Target, uroporphyrinogen-III C-methyltransferase: MRETTNIHPRTSRTDVPAPGGHVALIGGGPAQADLITHRGHELLLAADVVVADRLGPRALLEELAEGVEVIDVGKAPGCHTATQDEINDLLVDRALRGLRVARLKGGDPYVLGRGSEEREHCRRFGIPVEVVPGITSAVGVPAEAGIPLTHRGLSRGFTVITGHDDLDVVPRSEQHTLVILMGVSTLRRTATHLMVNGHDASTPVAIIESGGTPEQRVTLSRLHAVADVAARRKVANPAVIVVGAVVTLADDWPLELDTDAPLSGRRTAATVTSP

Starting minibinder: GSSYEFGDVKLIVEQDDEGEIPIFEIPGFNGEIEDLKKAKEQVKEAIKIVDEQIEKAKNSGENSEEEIEDLEIIKERLEEVLEVIEEILAKKEQ

Modelled complex:
């Protein structure tokens, strides 16, 4: 007598029932549904269970078969309904039932997404895990504003942090780009810390709110002003912050702010007037 | 634009299409310990001068509420700068 698992096959699937499940950690990319990878999309559509941080682009969820369980483990900003431990246990629970689990993560699973923690948790239970890369918001959101992270002569590399990370790891170089995720609430302290630690106060800064959506708004400023400008404009999450000379390449960069000399070479700002 | 001095610290108020942008110029921000120690003392002195101006405005007998509010904002910003300088110095001296 062979062992059988009571797995209910779906009529639209060609897979034979398997005794064990697996997890696909899928990078969903930025907000645009068509920026998911082909492999990510195929695995998403083949899933029995979809576990999503946010309900992602609506078009992707509408493509799922009627029998697919969709679990939302994230909420609007400021309302988180599942802990990371609960997410990890959910993935294991569904995979141990023999289900094909798609863990749909915004951006890329390995860039500030905790995907390696989710993978290691599943692997401790003997669950196979496939990781599918996606376009991280650290790259994809600036691209929506015409801002490259690297550019010959302006930036040879970049650092990605959250707004709560230690700033000591950020290179003090005019040819380096800093990308900050989840940095709106800490923006003033971050800008102050960079300037006190020797970053040029005139360094261009971009804030891209709601990148890749119709609500996208780009704020362009400089390090010494950005916190005040952001407060005045009531900048809100979700937002990506880019610090560096590459910001001058932005589609909307105001030409009247271009100068021939860096402010670090002038101890007095060019616009200084006496009372 | 306007400029104001609090000891060696200069506040420059720039105008753009959306309003005023305060800019603090503090000599010696370069991440080096000795220059940061000097900047720390300059910021402390600037805070003391702002405090004296707040007290003067409170005692003037004129309607100075807007001036006091502006000076309180300036003080808060300088205190934030001071905290950051102190944090960086504490790390560099370890």
């Amino acid at each position: 007598m062979r062992e059988t698992t009571n797995i209910h096959p779906r009529t639209s699937r060609t897979d034979v029932p398997a005794p064990g499940g697996h997890v696909a950690l899928i990078g969903g990319g930025p907000a645009q549904a068509d920026l998911i990878t082909h492999r990510g999309h195929e695995l998403l559509l083949a899933a029995d269970v979809v576990v999503a941080d946010r309900l992602g682009p609506r078009a992707l969820l509408e493509e799922l078969a009627e029998g697919v369980e969709v679990i939302d483990v994230g909420k609007a900003p400021g309302c988180h309904t599942a802990t990371q431990d609960e997410i990890n246990d959910l993935l294991v629970d569904r995979a141990l039932r023999g289900l094909r689990v798609a863990r749909l993560k915004g951006g890329d699973p390995y860039v500030l997404g905790r995907g390696s923690e989710e993978r290691e948790h599943c692997r401790r239970f003997g669950i196979p895990v496939e990781v599918v890369p996606g376009i991280t918001s650290a790259v994809g959101v600036p691209a929506e504003a015409g801002i490259p992270l690297t550019h010959r002569g302006l930036s040879r590399g970049f650092t990605v942090i959250t707004g709560h990370d230690d700033l000591d790891v950020v290179p003090r170089s005019e040819q380096h780009t800093l990308v900050i995720l989840m940095g709106v609430s800490t923006l003033r302290r971050t800008a102050t810390h960079l300037m006190v630690n020797g970053h040029d106060a005139s360094t261009p800064v971009a804030i891209i709110e709601s990148g890749g959506t119709p609500e996208q708004r780009v704020t362009l400023s400089r390090l010494h002003a950005v916190a005040d400008v952001a407060a005045r404009r009531k900048v809100a999450n979700p937002a990506v912050i880019v610090v560096g000379a590459v910001v001058t390449l932005a589609d909307d960069w105001p030409l009247e702010l271009d100068t021939d000399a860096p402010l670090s070479g002038r101890r007095t700002a060019a616009t200084v007037t006496s009372p | 634009g306007s400029s104001y001095e609090f000891g060696d610290v200069k506040l420059i108020v720039e105008q753009d299409d959306e309003g005023e942008i305060p800019i603090f110029e503090i000599p010696g921000f370069n991440g080096e310990i000795e220059d940061l120690k000097k900047a720390k003392e300059q910021v402390k002195e600037a805070i003391k001068i702002v405090d004296e101006q707040i007290e003067k405005a409170k005692n003037s007998g004129e309607n100075s509420e807007e001036e006091i509010e502006d000076l309180e904002i300036i003080k808060e910003r300088l205190e934030e700068v001071l905290e950051v300088i102190e944090e960086i110095l504490a790390k560099k001296e370890q």

Every structure and binding effect described here was predicted by computation, not measured.

## Variant 1: K10I

Predicted affinity following K10I turned out far lower than that of the starting design, the initial reference. Binder Lys10, in the first strand, had no stable target contact, and the mutant could not be placed confidently on the target, so contacts did not explain the loss.

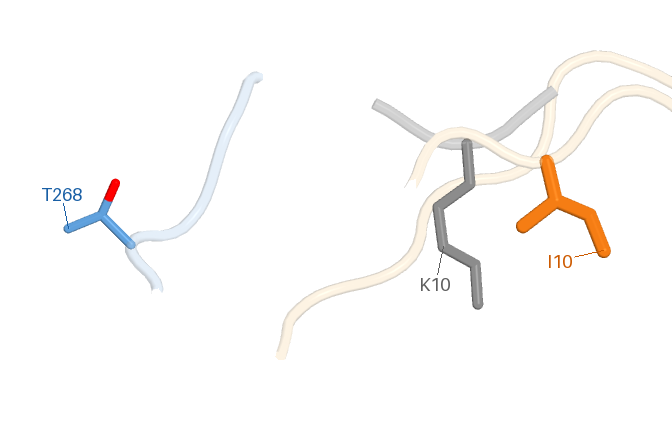
K10I near target Thr268, with the old side chain gray, the new one orange and the target blue. Each close-up shows one of several predicted models, with close polar atoms joined by dashes; the description keeps to bonds found in a majority of the models.

## Variant 2: S3I

S3I improved predicted affinity, and this variant became the reference. Neither serine nor isoleucine at this binder loop position made steady contact with the target. The pose shifted, but no direct interaction accounted for the gain.

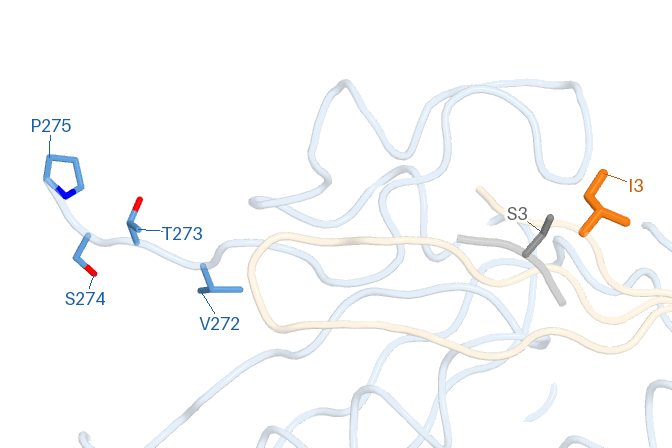
S3I with target Val272, Thr273, Ser274 and Pro275.

## Variant 3: F29W

Swapping in F29W left a much weaker predicted binder. Binder Phe29 rested against target Met195 and Val196 from a loop, and tryptophan kept both partners. However, the pose moved and binder Glu32 lost its salt bridge to target Arg172, suggesting that the larger ring fitted only at a cost nearby.

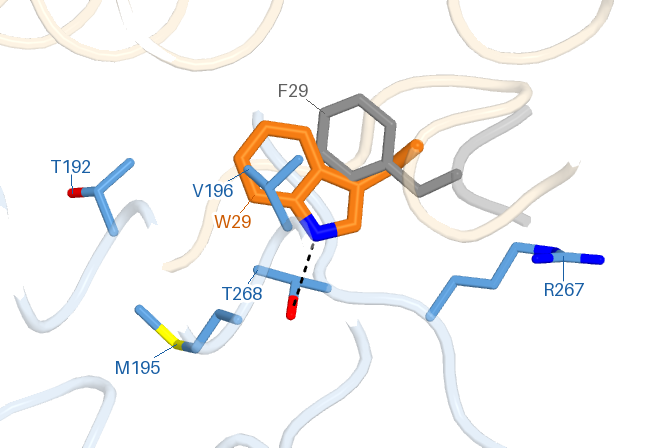
F29W, with the old binder overlaid on the new pose, near target Thr192, Met195 and Val196.

## Variant 4: P22F

As a result of P22F, modelled affinity decreased. In the binder's second strand, Pro22 lay against target Asp228, whereas phenylalanine made a backbone hydrogen bond to it. The binder shifted, gaining a hydrogen bond from its Glu20 backbone to target Arg232 but losing the links from its Asn30 and Glu32 to target Arg172, apparently a poor trade.

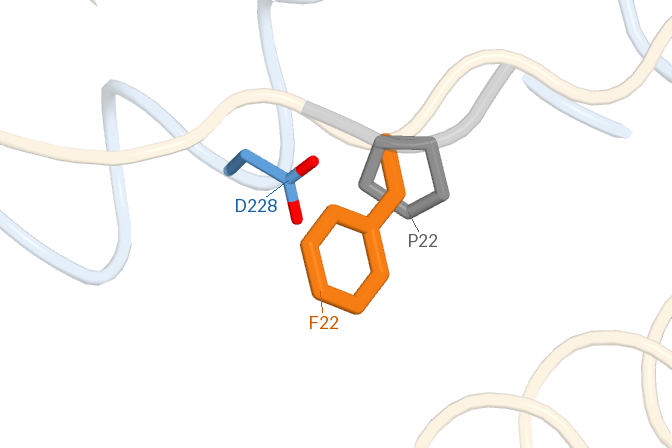
P22F beside target Asp228.

## Variant 5: E80L

E80L was affinity-enhancing in the prediction and joined S3I in the reference. Glu80, on the binder's second helix, had only grazed target Arg188, while leucine packed against both Arg188 and Arg189. Arginine carries its charge on a hydrocarbon stalk, and leucine probably benefited from covering that nonpolar surface.

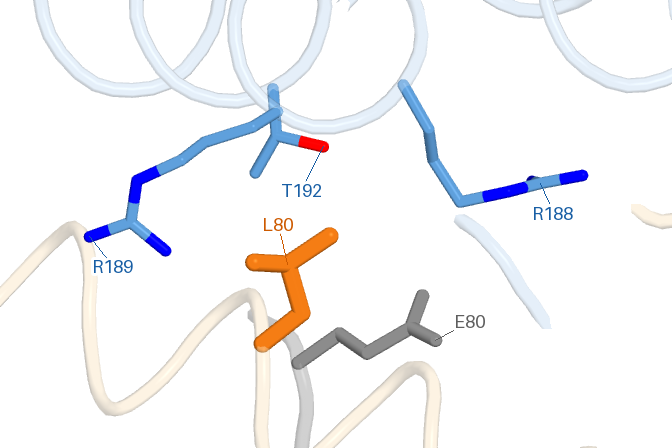
E80L with target Arg188, Arg189 and Thr192.

## Variant 6: N30E

The binder bearing N30E greatly underperformed the reference in predicted binding. Its loop residue Asn30 had made a backbone hydrogen bond to target Arg172, but glutamate merely brushed target Met195. Binder Gly31 also lost its backbone pairing with target Val196 as the pose shifted. Asparagine tolerates unusual backbone angles and may have supported the loop shape these bonds required.

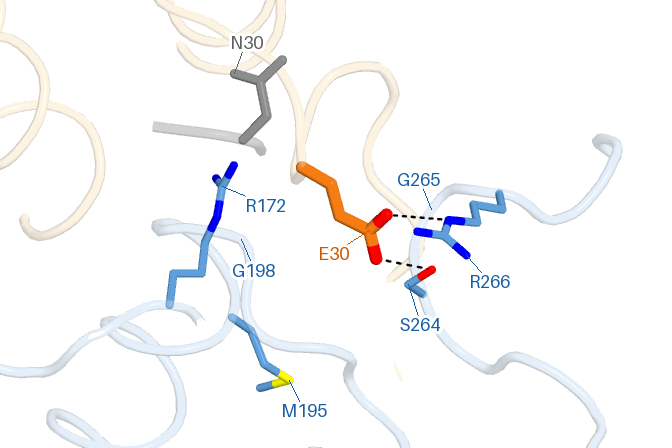
N30E with target residues including Arg172, Met195 and Gly198.

## Variant 7: G7M/E25Y/I26M

Computed affinity following G7M/E25Y/I26M turned out higher, and all three mutations entered the reference. In the binder's first strand, Met7 formed a backbone hydrogen bond with target Ser274, where glycine had no steady contact. Second-strand Tyr25 packed against target His224, replacing glutamate's glancing contact with Thr273. Loop residue Met26 just reached target Val196, where isoleucine had no lasting partner.

The pose shifted, and binder Ile21, Pro22 and Ile23 gave up packing against target Ala225, Asp228 and His224, respectively. In exchange, binder Asp8 hydrogen-bonded to target Thr273, Val9 paired backbones with target Val272, and Lys10 lay against target Thr271. This strand pairing plausibly drove the gain, although no single mutation could be credited.

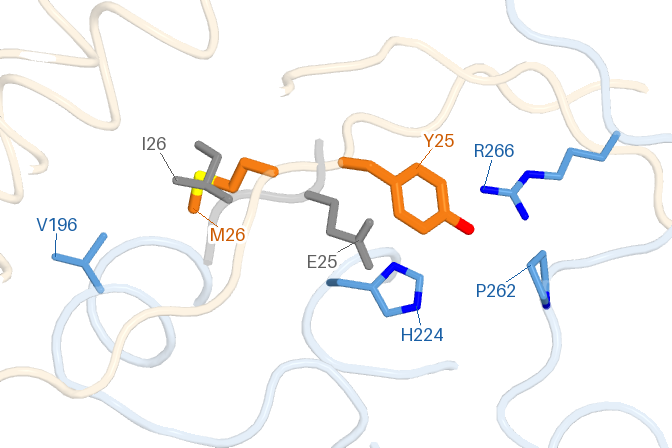
E25Y/I26M, with the old binder overlaid on the new pose, near target Val196, His224, Pro262 and Arg266.

## Variant 8: K10P/E45D/V50Q

With K10P/E45D/V50Q, predicted affinity was sharply diminished. Binder Lys10 had packed against target Thr271, while on the first helix Glu45 had grazed target Ser274 and Val50 had met target Val272. None of the replacements held a contact, and binder residues 7 to 9 lost their hydrogen bonds to the target strand. Proline suits strands poorly and glutamine is polar for a valine's partner, so either could have contributed.

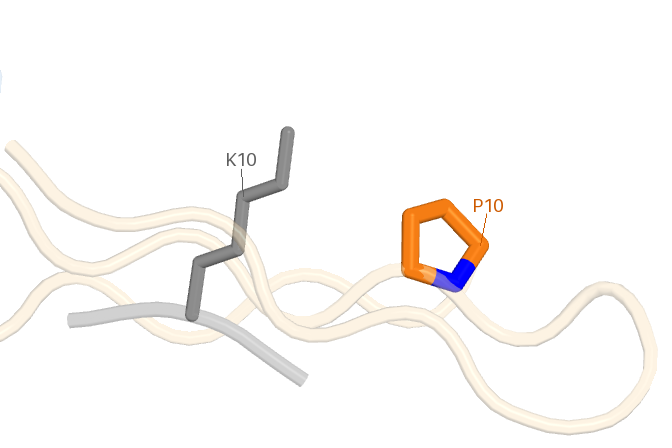
K10P, with the old binder overlaid on the new pose and no target residue near enough to draw.

## Variant 9: L80F

Introducing L80F made the binder far weaker in the model. Like leucine, phenylalanine contacted target Arg188, Arg189 and Thr192. Binder Leu36 gained packing against target Val196, but binder Val84 lost contact with Arg189. The larger, rigid ring may have fitted less well between the helices.

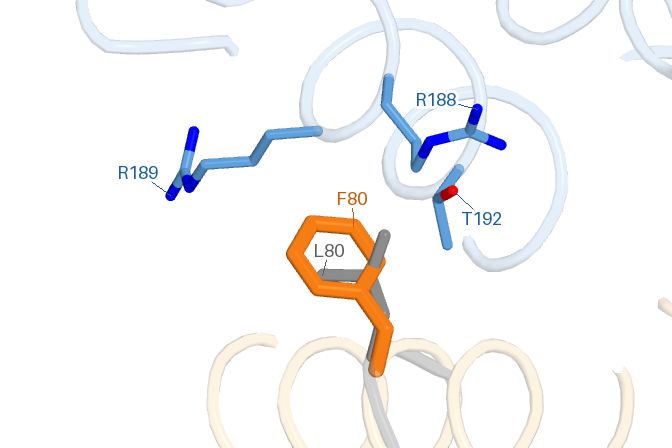
L80F against target Arg188, Arg189 and Thr192.

## Variant 10: D16R

As a result of D16R, predicted affinity fell steeply. Binder loop residue Asp16 had formed a salt bridge with target Arg232, whereas arginine found no steady partner, perhaps through charge repulsion. In the shifted pose, binder Ile3, Tyr4 and Phe6 engaged the target strand at Ala270 and Val272, but the hydrogen bonds from binder residues 7 to 9 disappeared.

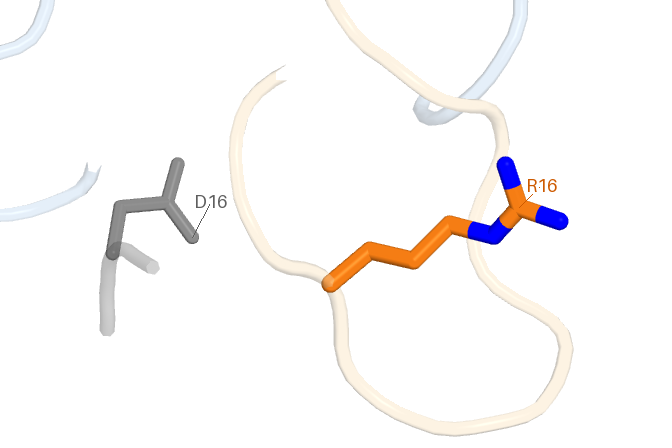
D16R, with the old binder overlaid on the new pose and no target residue within drawing range.

## Variant 11: Y25E

Y25E was roughly affinity-neutral in the prediction, and the reference kept tyrosine. Restoring glutamate exchanged packing against target His224 for a salt bridge with target Arg266. The two interactions seemed comparable, suggesting that the gain in variant 7 did not require binder Tyr25.

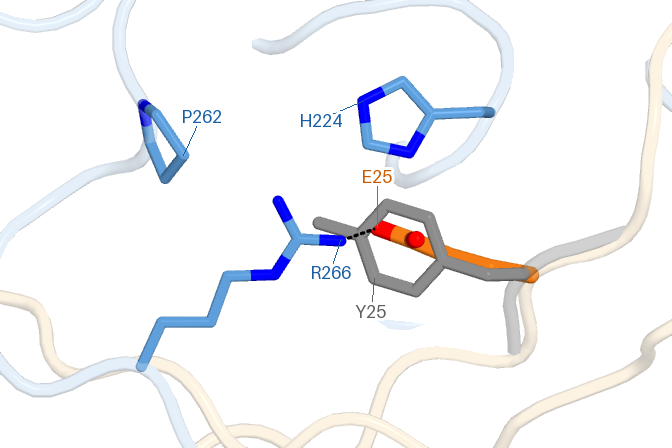
Y25E with target His224, Pro262 and Arg266.

## Variant 12: I21A

The binder carrying I21A fell far short of the reference in predicted affinity. Its second-strand Ile21 had nestled against Asp228, Val229 and Arg232 on a target helix, and alanine kept none of these contacts. The pose moved, adding a backbone bond between binder Phe29 and target Met195 but undoing the strand contacts of binder residues 7 to 9. Isoleucine's bulk probably helped position the whole binder.

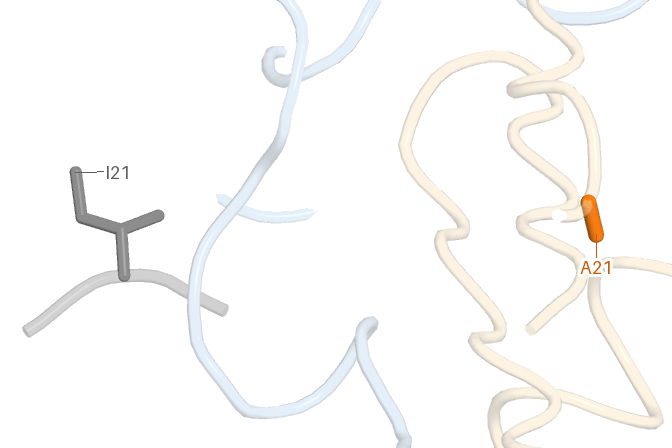
I21A, with the old binder overlaid on the new pose and no target residue close enough to show.

## Variant 13: V84E

Modelled affinity after V84E turned out much lower. Val84, on the binder's second helix, had sat among target Arg189, Thr192, His193 and Val196. Glutamate made no stable contact, and the binder adopted a different pose. Burying a carboxylate there was probably too costly, even beside an arginine.

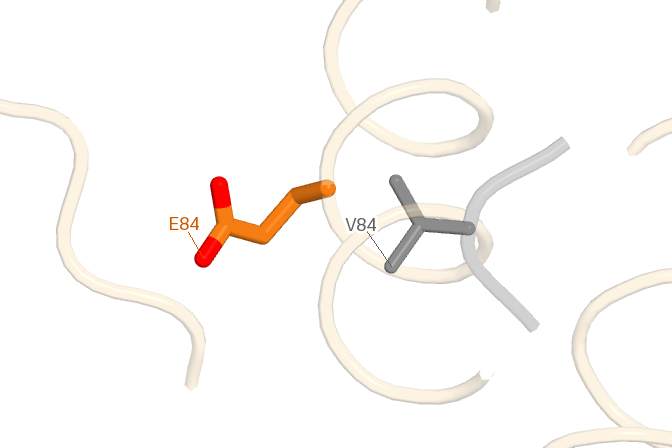
V84E, with the old binder overlaid on the new pose and no target residue nearby to draw.

## Variant 14: F6A/E20Y/I88F

F6A/E20Y/I88F greatly diminished predicted affinity. In the binder, Ala6 lost phenylalanine's light loop contacts with target Ser274 and Pro275. Second-strand Tyr20 only skimmed target Arg232, where glutamate had made a backbone hydrogen bond to it and a salt bridge to target Arg267. Second-helix Phe88 retained isoleucine's target partners, His193, Val196 and Asn197.

Binder Lys10, Glu18 and Phe29 also lost interactions with target Thr271, Arg232 and Met195, respectively. Removing Glu20 was a plausible cause, but the mutations were not tested separately.

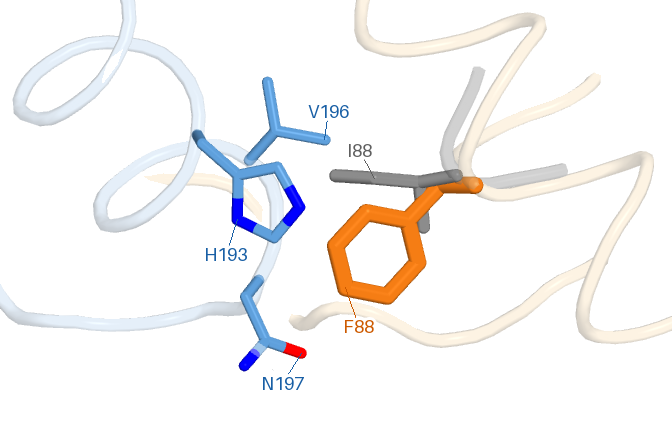
I88F with target His193, Val196 and Asn197.

## Variant 15: I21Q

Swapping in I21Q left the binder with far weaker predicted binding. Glutamine still lay against target Arg232 but no longer against Asp228 or Val229. Binder Asp8, Lys10 and Glu20 each lost a target interaction too. Together with I21A, this suggested that the position needed both bulk and nonpolar character.

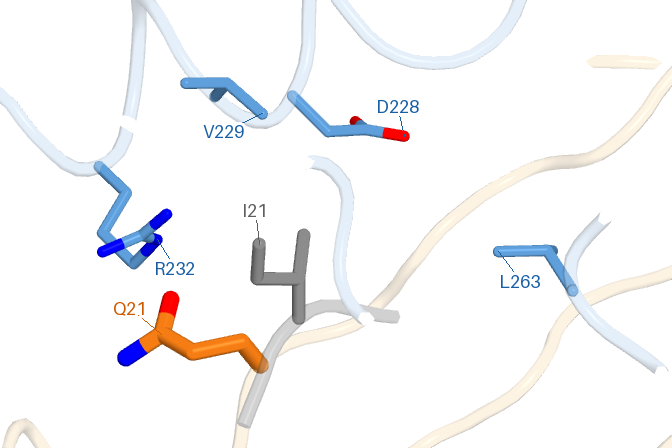
I21Q with target Asp228, Val229, Arg232 and Leu263.

## Variant 16: L80W/I85V/K91Q

With L80W/I85V/K91Q, computed affinity decreased drastically. Along the reference's second helix, Leu80 had covered target Arg188, Arg189 and Thr192, Ile85 had met target Val196, and Lys91 had formed salt bridges with target Asp166 and Asp168. The variant gave no reliable pose, so crowding, reduced packing and lost charge pairing all remained possible explanations.

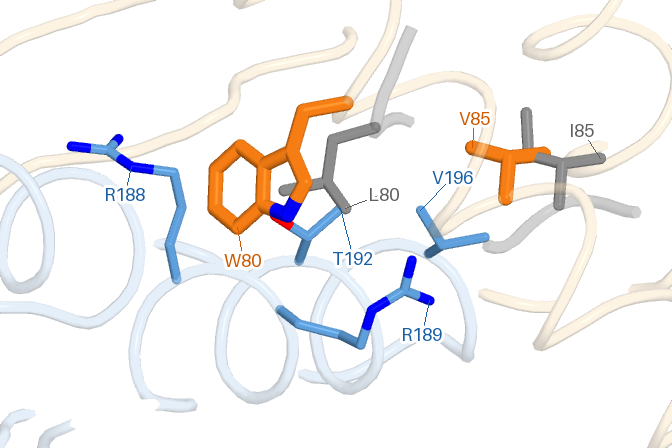
L80W/I85V overlaid on the earlier design's pose, with target Arg188, Arg189, Thr192 and Val196.

## What the predictions favored

The best design was variant 7, which carried S3I/G7M/E25Y/I26M/E80L and was predicted to bind far better than the start.

Final sequence: GSIYEFMDVKLIVEQDDEGEIPIFYMPGFNGEIEDLKKAKEQVKEAIKIVDEQIEKAKNSGENSEEEIEDLEIIKERLELVLEVIEEILAKKEQ

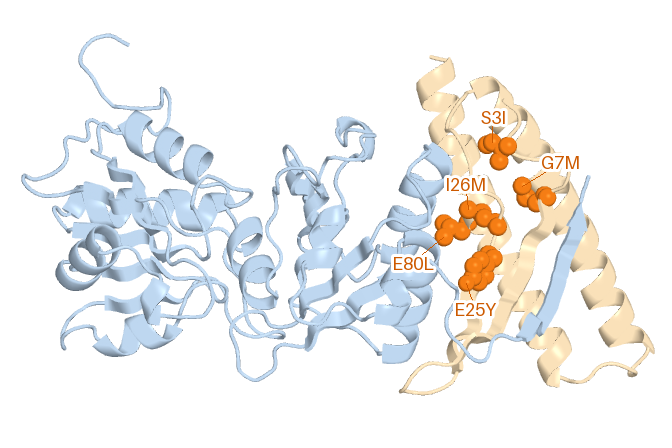
The final complex, with the target pale blue, the binder pale orange and side chains that differ from the start as orange spheres.

Against the target helix spanning Arg188 to Asn197, the predictions favored nonpolar binder side chains of matched size: leucine at 80, valine at 84 and phenylalanine at 29, with Ile85 and Ile88 packing alongside. Near target Val229, they favored a bulky aliphatic residue at binder position 21, while position 25 accepted either tyrosine or glutamate.

The favored pose also paired the binder's first strand with the target's C-terminal strand. Binder Asn30 held target Arg172 through its backbone, acidic Asp16, Glu18, Glu20 and Glu32 met target arginines, and Lys91 met target aspartates, although among these charges only Asp16 was tested alone.

The binder changes predicted to be worth avoiding were larger aromatics at 29 or 80, phenylalanine at 22, isoleucine at 10, a positive charge at 16, a small or polar residue at 21, and glutamate at 30 or 84.